# Fitting a nanobody to the FeoA surface

The target is ferrous iron transport protein A (FeoA) from the PVC group of bacteria, a small protein associated with iron uptake; the chain may be one domain of it. The binder is a nanobody, a single antibody domain that reaches its target through three loops, CDR1 to CDR3. Both chains are numbered sequentially from their first residue, so the nanobody numbers are not a standard antibody scheme.

Target sequence: MTTVHHSHQTHHPAPHHAGVPLTHTRPGQRIRVIAVDAGHALVARLCALGLTPGITAEVVAVGAGPVVLNVMGSRIVLGHGMADQVRVRLAPVASPAR
Starting design: QVQLQESGGGLVQAGGSLRLSCAASGGTSSIKANGWFRQAPGKEREFVAASLLSSGSPYYADSVRGRFTISRDNAKNTVYLEMNSLKPEDTAVYYCAADRHAEDGIMVLDQFDFWGQGTQVTVSS

Predicted starting complex, target first:
Amino acid sequence: MTTVHHSHQTHHPAPHHAGVPLTHTRPGQRIRVIAVDAGHALVARLCALGLTPGITAEVVAVGAGPVVLNVMGSRIVLGHGMADQVRVRLAPVASPAR
Amino acid sequence: QVQLQESGGGLVQAGGSLRLSCAASGGTSSIKANGWFRQAPGKEREFVAASLLSSGSPYYADSVRGRFTISRDNAKNTVYLEMNSLKPEDTAVYYCAADRHAEDGIMVLDQFDFWGQGTQVTVSS
């Protein structure tokens, strides 16, 4: 029970723990953002950059340093700490039914 | 307002090396990321290298990885691009760029805020 008798708790969604941190992806994978474990301003920044639910991005580079995504033709570089706070799901690979 | 000035361009033979410098002035504390871009005649400007001031290793375009190194001297507010093993296809005007919106650890390579005037690099075969 969250908000208890405080009404703001009626919109208390469960934490998103599915998927993997962005830092655990590999170049060439397609991903969708599931959750960002960060404050509203950072979430708003990512949404403004096109990393919204339902949008697929391509992982361009992953290393000990930054993670690089291609989002609708723009290259977005996330520092390691930020990338670690972004959880993603791999987008389905193309179906072999051809 | 942040002002950027490139220097160190010139003519060099293929296989040679060159170091570009980018001196920053005017409100430099607002800079959170530095980058280098280049534009060859008749082509769109393309990304070369960038570094977030708040985080680790820089990021390079595939065409220059292993040959170019971006670095920064914080005391001089100067960013460098060391270019080794130069090829004729590296011929371009090189622009220094800086971004103030990277403070949250994110930079967008086509949205840098400040730009220098450019310095010509010509690599002869």

Every structure here, and every verdict on binding, comes from computation and not from an experiment.

In the starting model, CDR3 does most of the work. It lies along a target strand, with backbone-to-backbone hydrogen bonds from Gly105, Met107 and Leu109 to the target's Gly79, Val77 and Arg75. Around that ladder, Ile106 packs against the target's Leu46 and Met82, and Val108 against its Leu49 and Ile76. Asp104 forms a salt bridge with the target's Arg45. From CDR2, Tyr59 covers the target's Ala61 and Val68 and hydrogen-bonds to its Arg75, while Ser57 rests on its Pro66. The target surface is thus largely nonpolar, with two arginines set into it.

In each round, mutations are made to the parent, the best design so far. Try to guess each answer before reading on.

1. Is the target predicted to be bound less tightly after Asp104→Phe, Gly105→Glu and Met107→Tyr, all in CDR3? Asp104 packs on the target's Leu42 and pairs with Arg45; Gly105 and Met107 hold backbone hydrogen bonds to Gly79 and Val77, and Met107 also packs on Val77. Result: No, more tightly, by prediction, and the trio becomes the new parent. Phe104 gives up the salt bridge but spreads over the target's Ala41, Leu42 and Arg45, while both backbone bonds survive. A broad aromatic ring probably suits this mostly nonpolar patch, though the three mutations cannot be credited separately.

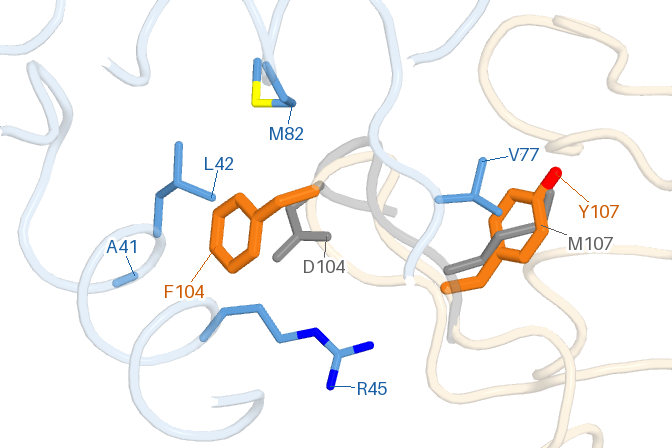
Asp104→Phe and Met107→Tyr, with old side chains in gray, new ones in orange and the target's Ala41, Leu42, Arg45, Val77 and Met82 in blue. Dashes in these pictures mark polar contacts in a single prediction; the text goes by what most predictions agree on, which may be fewer bonds.

2. Is predicted binding to the target preserved, improved or reduced following Phe104→Thr and Leu109→Phe? In the parent, Phe104 covers the target's Ala41, Leu42 and Arg45. Leu109 shares a backbone hydrogen bond with the target's Arg75 and packs on Arg75 and Val77. Result: Reduced, and by a large margin, according to the prediction; the parent stays. The model no longer places the binder reliably, so there are no new contacts to read. Threonine is smaller and more polar than phenylalanine and probably covers the patch poorly, but the change at 109 may matter as much.

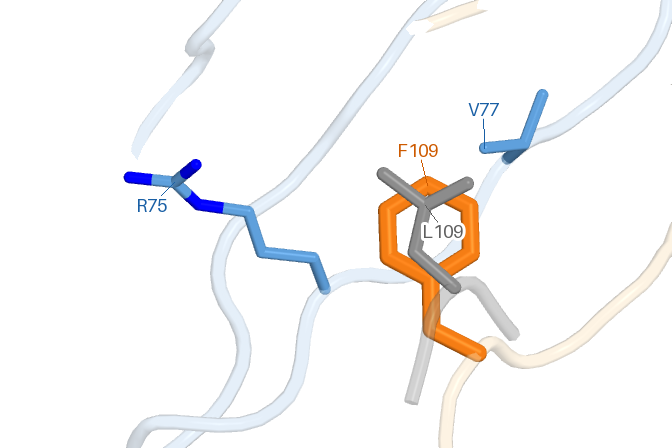
Leu109→Phe, shown with the target's Arg75 and Val77.

3. I would appreciate it if you could let me know whether Glu105→Asn, Ile106→Leu and Leu109→Thr, made together, tend to improve or spoil predicted binding to the target. Glu105 holds the backbone hydrogen bond with the target's Gly79. Ile106 packs on the target's Leu46 and Leu78 and makes a backbone hydrogen bond to Arg45, and Leu109 bonds to Arg75 through its backbone and packs on Arg75 and Val77. Result: They are predicted to spoil it badly, and the parent stays. No trustworthy placement emerges. Threonine offers less nonpolar surface than leucine at 109, which may contribute, but three neighboring changes leave the cause open.

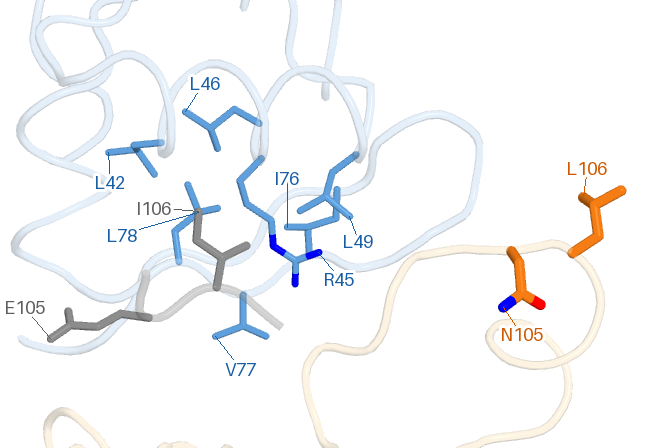
Ile106→Leu and Glu105→Asn, with the variant laid onto the earlier design's pose and the target's Leu42, Arg45, Leu46, Leu49, Ile76, Val77 and Leu78 drawn.

4. Is the target predicted to be bound less tightly after Ala102→Val, Tyr107→Val and Leu109→Lys? Ala102 only grazes the target's Arg45. Tyr107 bonds through its backbone to the target's Val77 and packs on it, and Leu109 does the same with Arg75 while also touching Val77. Result: Yes, far less tightly, the prediction says, so the parent stays. The modelled complex loses its definition. One plausible contributor is the lysine, which brings a positive charge close to the target's positively charged Arg75; the other two mutations cannot be cleared.

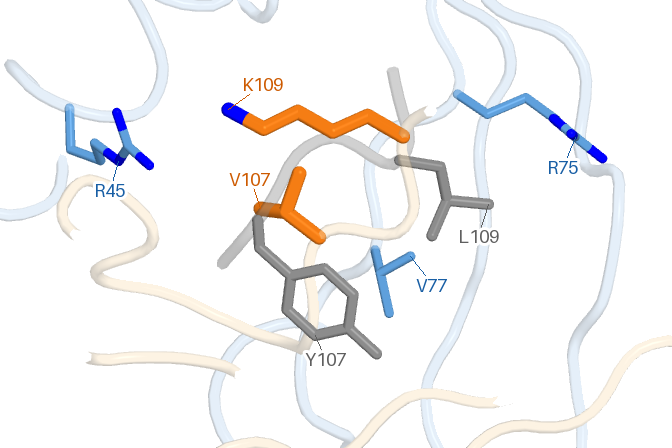
Tyr107→Val and Leu109→Lys, with the variant laid onto the earlier design's pose and the target's Arg45, Arg75 and Val77 drawn.

5. Is predicted binding preserved, improved or reduced following Ala102→Lys, Phe104→Tyr and Tyr107→Val? Ala102 sits at the edge of the target's Arg45, Phe104 covers Ala41, Leu42 and Arg45, and Tyr107 pairs with Val77. Result: Reduced, with a large predicted loss, and the parent stays. Again the binder has no dependable position in the model. Lysine at 102 would put a second positive charge near Arg45, a likely source of repulsion, though the round does not separate it from the other two changes.

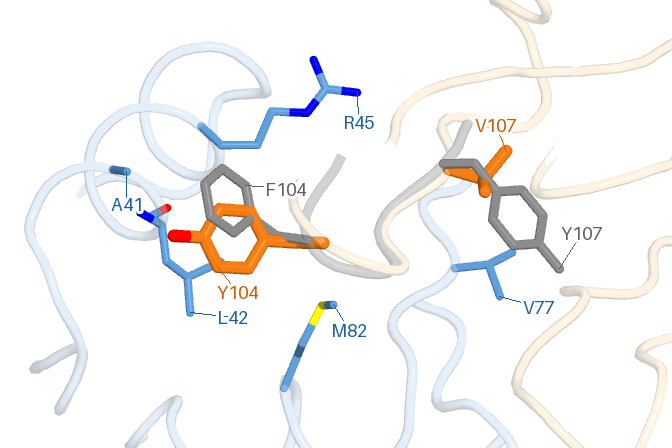
Phe104→Tyr and Tyr107→Val, shown with the target's Ala41, Leu42, Arg45, Val77 and Met82.

6. Do Leu52→Phe in CDR2 and Arg100→Gly with His101→Ser in CDR3 tend to improve or spoil predicted binding to the target? Leu52 and Arg100 have no steady contact with the target, while His101 makes a backbone hydrogen bond to Arg45. Result: They are predicted to improve it, and all three carry forward in the new parent. Phe52 now packs on the target's Val77, Leu78 and Gly79, and Phe104 adds Met82. In exchange, the backbone bonds from 101 and 106 to Arg45 disappear, and Tyr59 lets go of Pro66 and Val77. The larger aromatic side chain probably helps by covering nonpolar strand surface, but the credit belongs to the group.

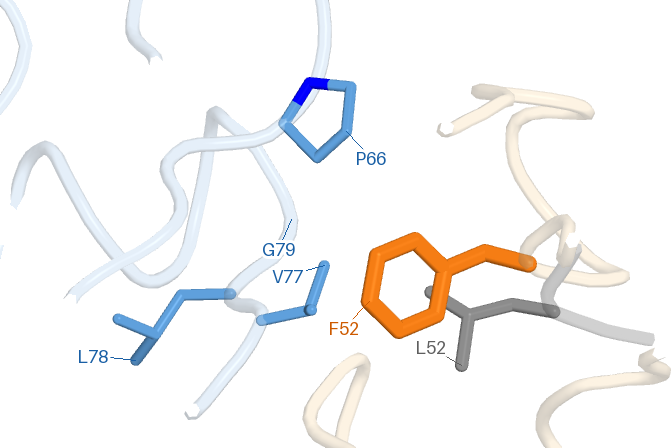
Leu52→Phe, shown with the target's Pro66, Val77, Leu78 and Gly79.

7. Is the target predicted to be bound less tightly after Phe52→Arg and Ser57→Asp, both in CDR2? Phe52 lies on the target's Val77, Leu78 and Gly79; Ser57 makes only light contact with Gly65 and Pro66. Result: Yes, much less tightly, as predicted by the model, and the parent stays. The complex is not placed with confidence. Arginine is charged where phenylalanine met a nonpolar surface, a likely mismatch, although the new aspartate may share the blame.

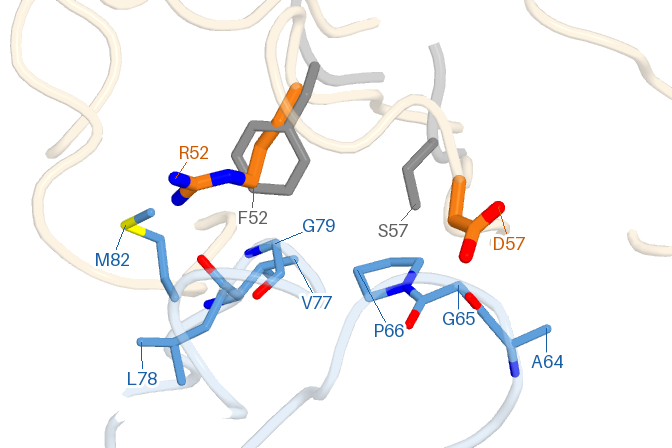
Phe52→Arg and Ser57→Asp, with the variant laid onto the earlier design's pose and the target's Ala64, Gly65, Pro66, Val77, Leu78, Gly79 and Met82 drawn.

8. Is predicted binding to the target preserved, improved or reduced following the single mutation Ser57→Phe? The small serine brushes the target's Gly65 and Pro66. Result: Reduced, and heavily, in the prediction; the parent stays. Here the model does show the new side chain, packed on the target's Ala64 and Gly65. More contact therefore comes with a worse verdict, and the contacts alone do not explain it. The bulk of phenylalanine may fit poorly here, and since nothing else changes, the loss belongs to this mutation.

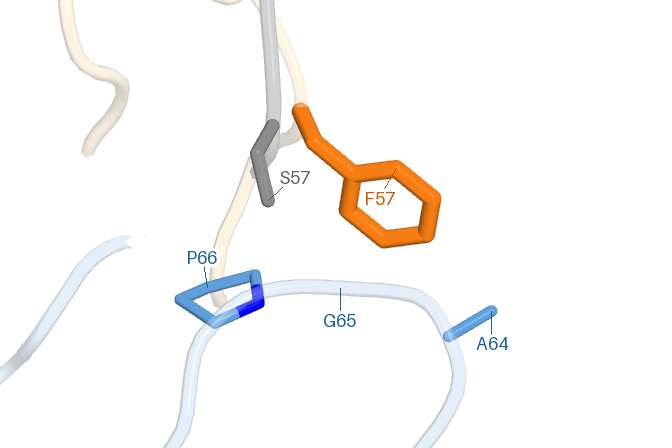
Ser57→Phe, shown with the target's Ala64, Gly65 and Pro66.

9. Could you let me know whether Tyr59→Gln, Phe104→Lys and Tyr107→Asp tend to improve or spoil predicted binding to the target? Tyr59 packs on the target's Ala61 and Val68, Phe104 on Ala41, Leu42, Arg45 and Met82, and Tyr107 on Val77, where it also holds its backbone bond. Result: They are predicted to spoil it severely, and the parent stays. No reliable arrangement remains. Three aromatic side chains give way to polar or charged ones, which probably suits a nonpolar surface badly; how the damage divides among them is unknown.

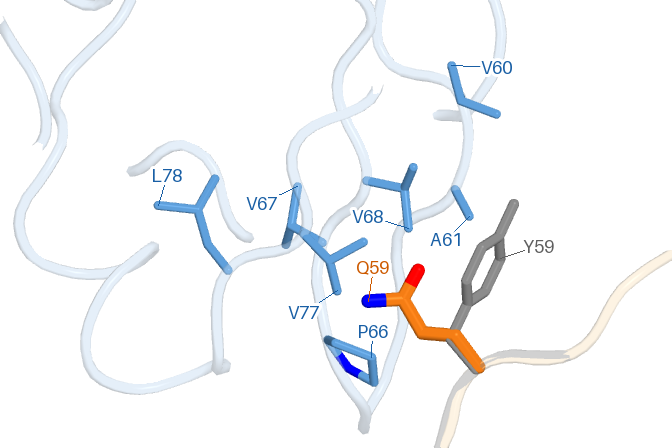
Tyr59→Gln, with the variant laid onto the earlier design's pose and the target's Val60, Ala61, Pro66, Val67, Val68, Val77 and Leu78 drawn.

10. Is the target predicted to be bound less tightly after Leu53→Val in CDR2? Leu53 has no steady contact with the target. Result: No, more tightly, by prediction, and Val53 joins the parent. The new valine does not touch the target steadily either, so the contacts offer no explanation. An indirect effect on the CDR2 loop is possible, but nothing in the model demonstrates it.

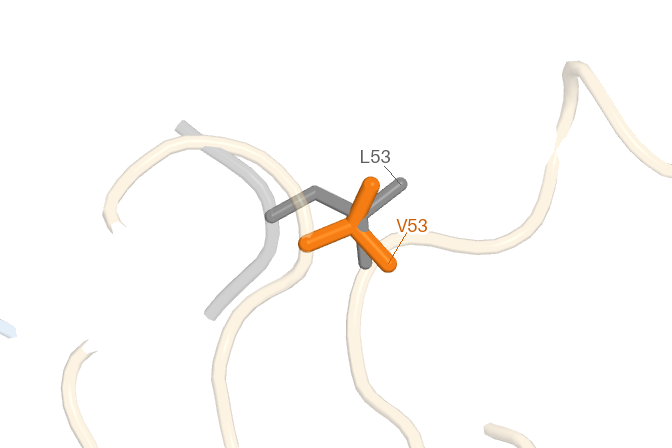
Leu53→Val, where no target residue is close enough to be drawn.

11. Is predicted binding preserved, improved or reduced following Ser57→Asn, Tyr59→Phe and Tyr107→Met? Ser57 barely reaches the target's Gly65 and Pro66, Tyr59 packs on Val68, and Tyr107 bonds to and packs on Val77. Result: Reduced, with a large predicted drop, and the parent stays. Yet Asn57 packs on the target's Pro66, Phe59 covers Ala61 and Val68, and Met107 keeps both its contacts with Val77. The listed contacts look intact or fuller, so they do not account for the loss, and no single mutation can be blamed.

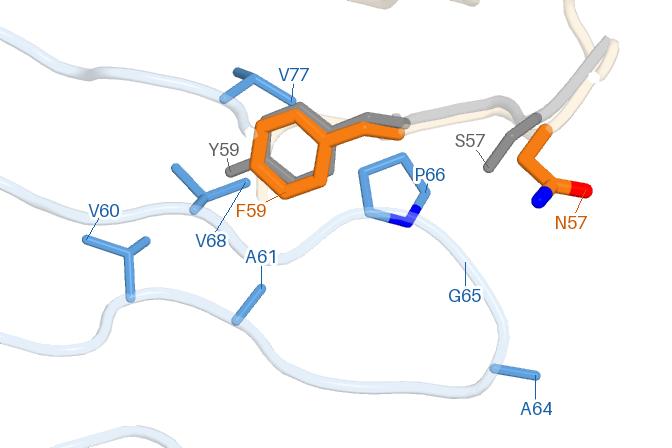
Tyr59→Phe and Ser57→Asn, shown with the target's Val60, Ala61, Ala64, Gly65, Pro66, Val68 and Val77.

12. Do Ser57→Trp, Glu105→Met and Asp110→Ile tend to improve or spoil predicted binding to the target? Ser57 touches the target's Gly65 and Pro66 lightly, Glu105 holds the backbone bond with Gly79, and Asp110 has no steady contact in this parent. Result: They are predicted to spoil it, by a wide margin, and the parent stays. The binder's placement becomes unreliable. Tryptophan is another very large side chain at 57, where phenylalanine alone already fares badly, so size there is a reasonable suspect but not an isolated one.

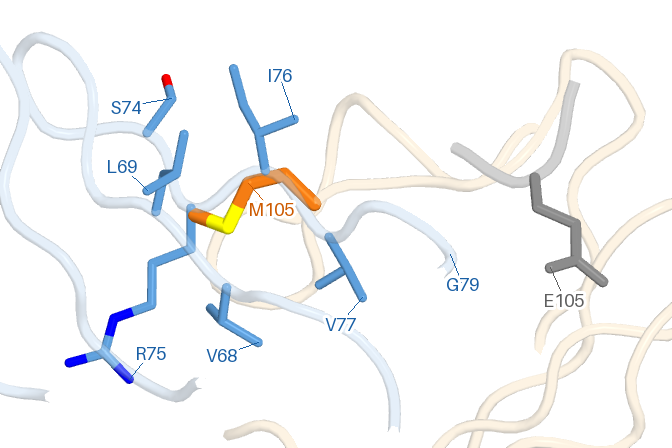
Glu105→Met, with the variant laid onto the earlier design's pose and the target's Val68, Leu69, Ser74, Arg75, Ile76, Val77 and Gly79 drawn.

13. Is the target predicted to be bound less tightly after Pro58→Ala in CDR2? Pro58 makes only marginal contact with the target's Pro66. Result: No, about equally tightly, the prediction suggests, and the parent stays as it is. Ala58 touches Pro66 just as faintly. A side chain that contributes so little at the surface can probably be trimmed at little cost.

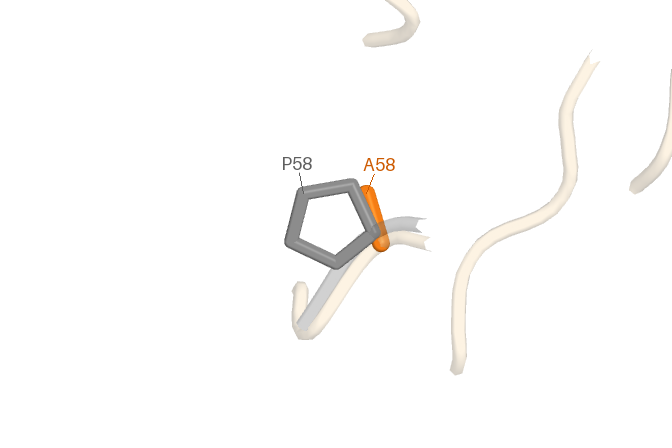
Pro58→Ala, where no target residue is close enough to be drawn.

14. Is predicted binding to the target preserved, improved or reduced following Glu103→Leu, Tyr107→Lys and Leu109→Asp? Glu103 grazes the target's Ala41, Tyr107 pairs with Val77, and Leu109 bonds to Arg75 while packing on Arg75 and Val77. Result: Reduced, and greatly, in the predicted ranking; the parent stays. The model finds no secure position. Charged side chains at 107 and 109 probably sit poorly against the nonpolar Val77, even though aspartate might have been expected to attract Arg75. The separate effects remain unknown.

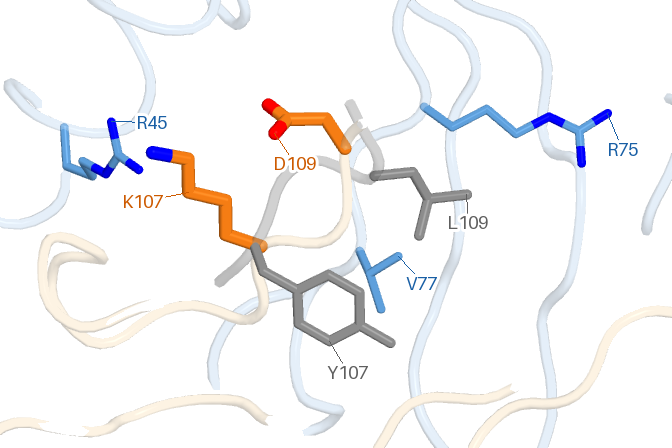
Tyr107→Lys and Leu109→Asp, with the variant laid onto the earlier design's pose and the target's Arg45, Arg75 and Val77 drawn.

15. I would be glad to know whether Lys32→Tyr in CDR1 and Glu103→Pro in CDR3 tend to improve or spoil predicted binding to the target. Lys32 has no steady contact, and Glu103 only skims the target's Ala41. Result: They are predicted to improve it, and both enter the new parent. Neither Tyr32 nor Pro103 makes a steady contact with the target, so the gain is not explained at the interface. Proline is a stiff residue and may steady the loop, but that is a guess, and the pair is not separated.

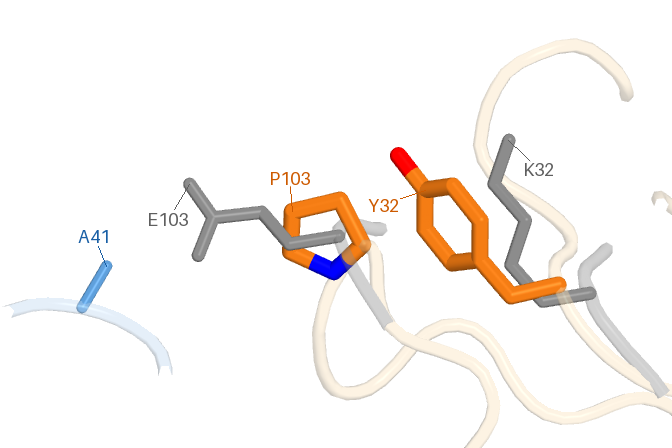
Glu103→Pro and Lys32→Tyr, shown with the target's Ala41.

16. Is the target predicted to be bound less tightly after Tyr107→Phe and Val108→Lys? Tyr107 bonds through its backbone to the target's Val77 and packs on it; Val108 packs on Leu49. Result: Yes, less tightly, by a plain predicted margin, and the parent stays. Phe107 keeps the contacts with Val77, and Lys108 reaches Leu49, Ser74 and Ile76. Ser57 and Tyr59 gain contacts as well, including a hydrogen bond from Tyr59 to the target's Arg75. The contacts point the other way from the verdict, so the cause stays open.

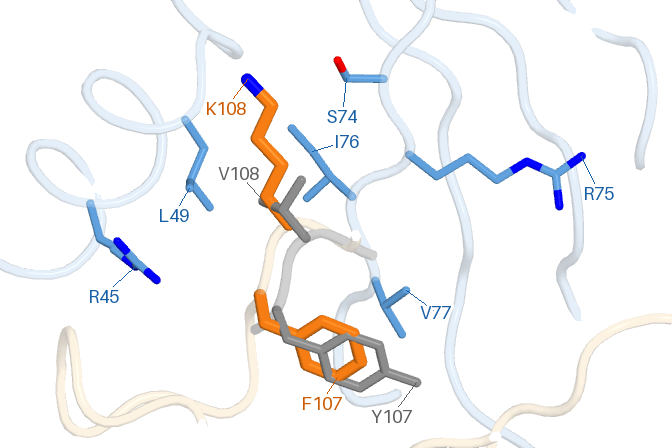
Val108→Lys and Tyr107→Phe, shown with the target's Arg45, Leu49, Ser74, Arg75, Ile76 and Val77.

17. Is predicted binding preserved, improved or reduced following Phe52→Leu, Tyr59→His and Ala102→Leu? Phe52 packs on the target's Val77, Leu78 and Gly79, Tyr59 on Val68, and Ala102 on Arg45. Result: Reduced, with a large predicted loss, and the parent stays. The complex cannot be placed with confidence. Position 52 returns to the starting leucine, which has no steady contact in the starting model, so lost aromatic cover may be part of the reason; the other two mutations are equally open to suspicion.

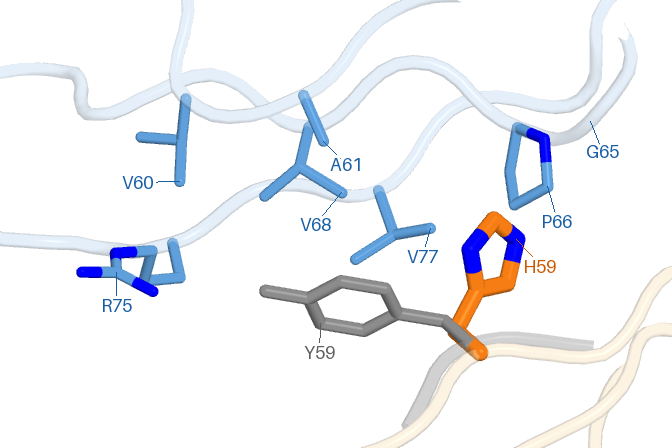
Tyr59→His, with the variant laid onto the earlier design's pose and the target's Val60, Ala61, Gly65, Pro66, Val68, Arg75 and Val77 drawn.

18. Does the Tyr107→Met substitution, made alone, tend to improve or spoil predicted binding to the target? Tyr107 holds the backbone bond with the target's Val77 and packs on it. Result: It is predicted to spoil it, plainly though not drastically, and the parent stays. Met107 keeps both contacts, while Ser57 gains packing on Pro66 and Tyr59 gains a hydrogen bond to Arg75. The contacts do not show why tyrosine is preferred, but this time the loss can be assigned to position 107.

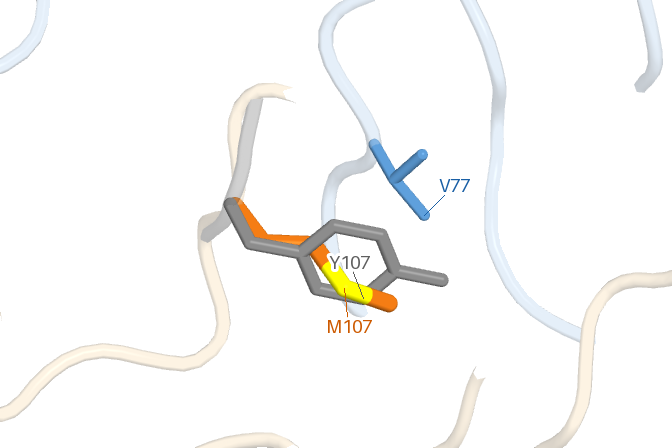
Tyr107→Met, shown with the target's Val77.

19. Is the target predicted to be bound less tightly after Glu105→Gly? Glu105 shares a backbone hydrogen bond with the target's Gly79 and also packs on Met82. Result: Yes, less tightly, by a plain predicted margin, and the parent stays. Gly105 keeps the backbone bond but loses the packing on Met82. Nearby, Pro103 gains Leu42 and Arg45, while Ala102 loses Arg45 and Phe104 loses Ala41 and Leu42. Glycine has no side chain to lay on Met82, which probably accounts for part of the loss.

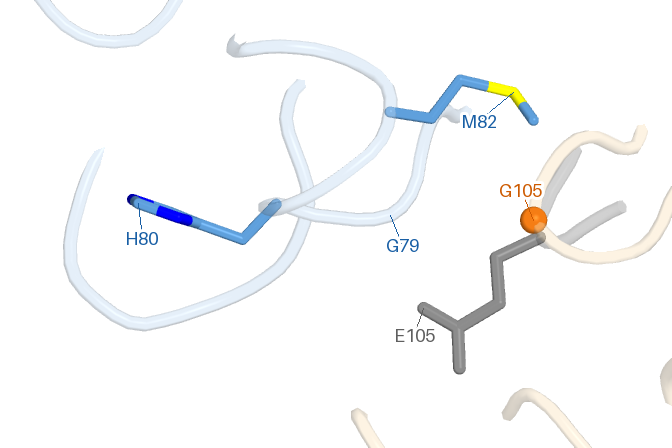
Glu105→Gly, shown with the target's Gly79, His80 and Met82.

The best design overall is the parent from round 15. It combines the mutations of rounds 1, 6, 10 and 15, and is predicted to bind far better than the starting design.

Final design: QVQLQESGGGLVQAGGSLRLSCAASGGTSSIYANGWFRQAPGKEREFVAASFVSSGSPYYADSVRGRFTISRDNAKNTVYLEMNSLKPEDTAVYYCAADGSAPFEIYVLDQFDFWGQGTQVTVSS

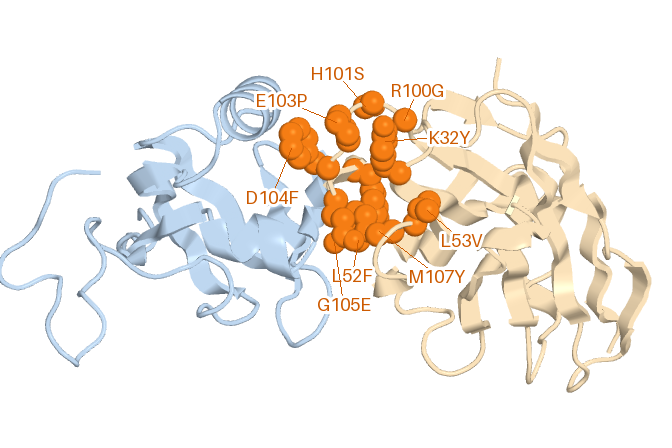
The whole final complex, with the target in pale blue, the binder in pale orange and the side chains that differ from the start as orange spheres.

What does this target want from a binder? The predictions favor a CDR3 that pairs with the target strand through the backbones of 105, 107 and 109, with side chains chosen to suit the surface around it. At 107, tyrosine is the best residue tried: methionine alone is predicted to be worse, and every other replacement for it belongs to a losing group. At 105, glutamate is favored over glycine in a direct comparison. At 109, leucine is the safe choice, since phenylalanine, threonine, lysine and aspartate all appear in heavily losing groups, though never alone.

Large aromatics look useful at 104 and 52, where phenylalanine covers nonpolar target surface beside Arg45 and along Val77 to Gly79. Tyrosine at 59 also looks worth keeping. The evidence at these three positions comes only from combined mutations. Ile106 and Val108 supply further nonpolar packing, and their replacements likewise lose only in company.

Small side chains seem best at the edges. Serine at 57 is clearly preferred to phenylalanine in the predictions, and alanine at 102 outlasts valine, lysine and leucine, again in groups. Position 58 tolerates alanine. Valine at 53 improves the predicted result without touching the target, a reminder that contacts do not tell the whole story.

The main things to avoid, as the predictions have it, are charged side chains on the nonpolar strand surface, extra positive charge near the target's Arg45 and Arg75, and bulk at 57. Several losing designs keep or even gain contacts, so a fuller contact list should not be taken as a sign of stronger predicted binding.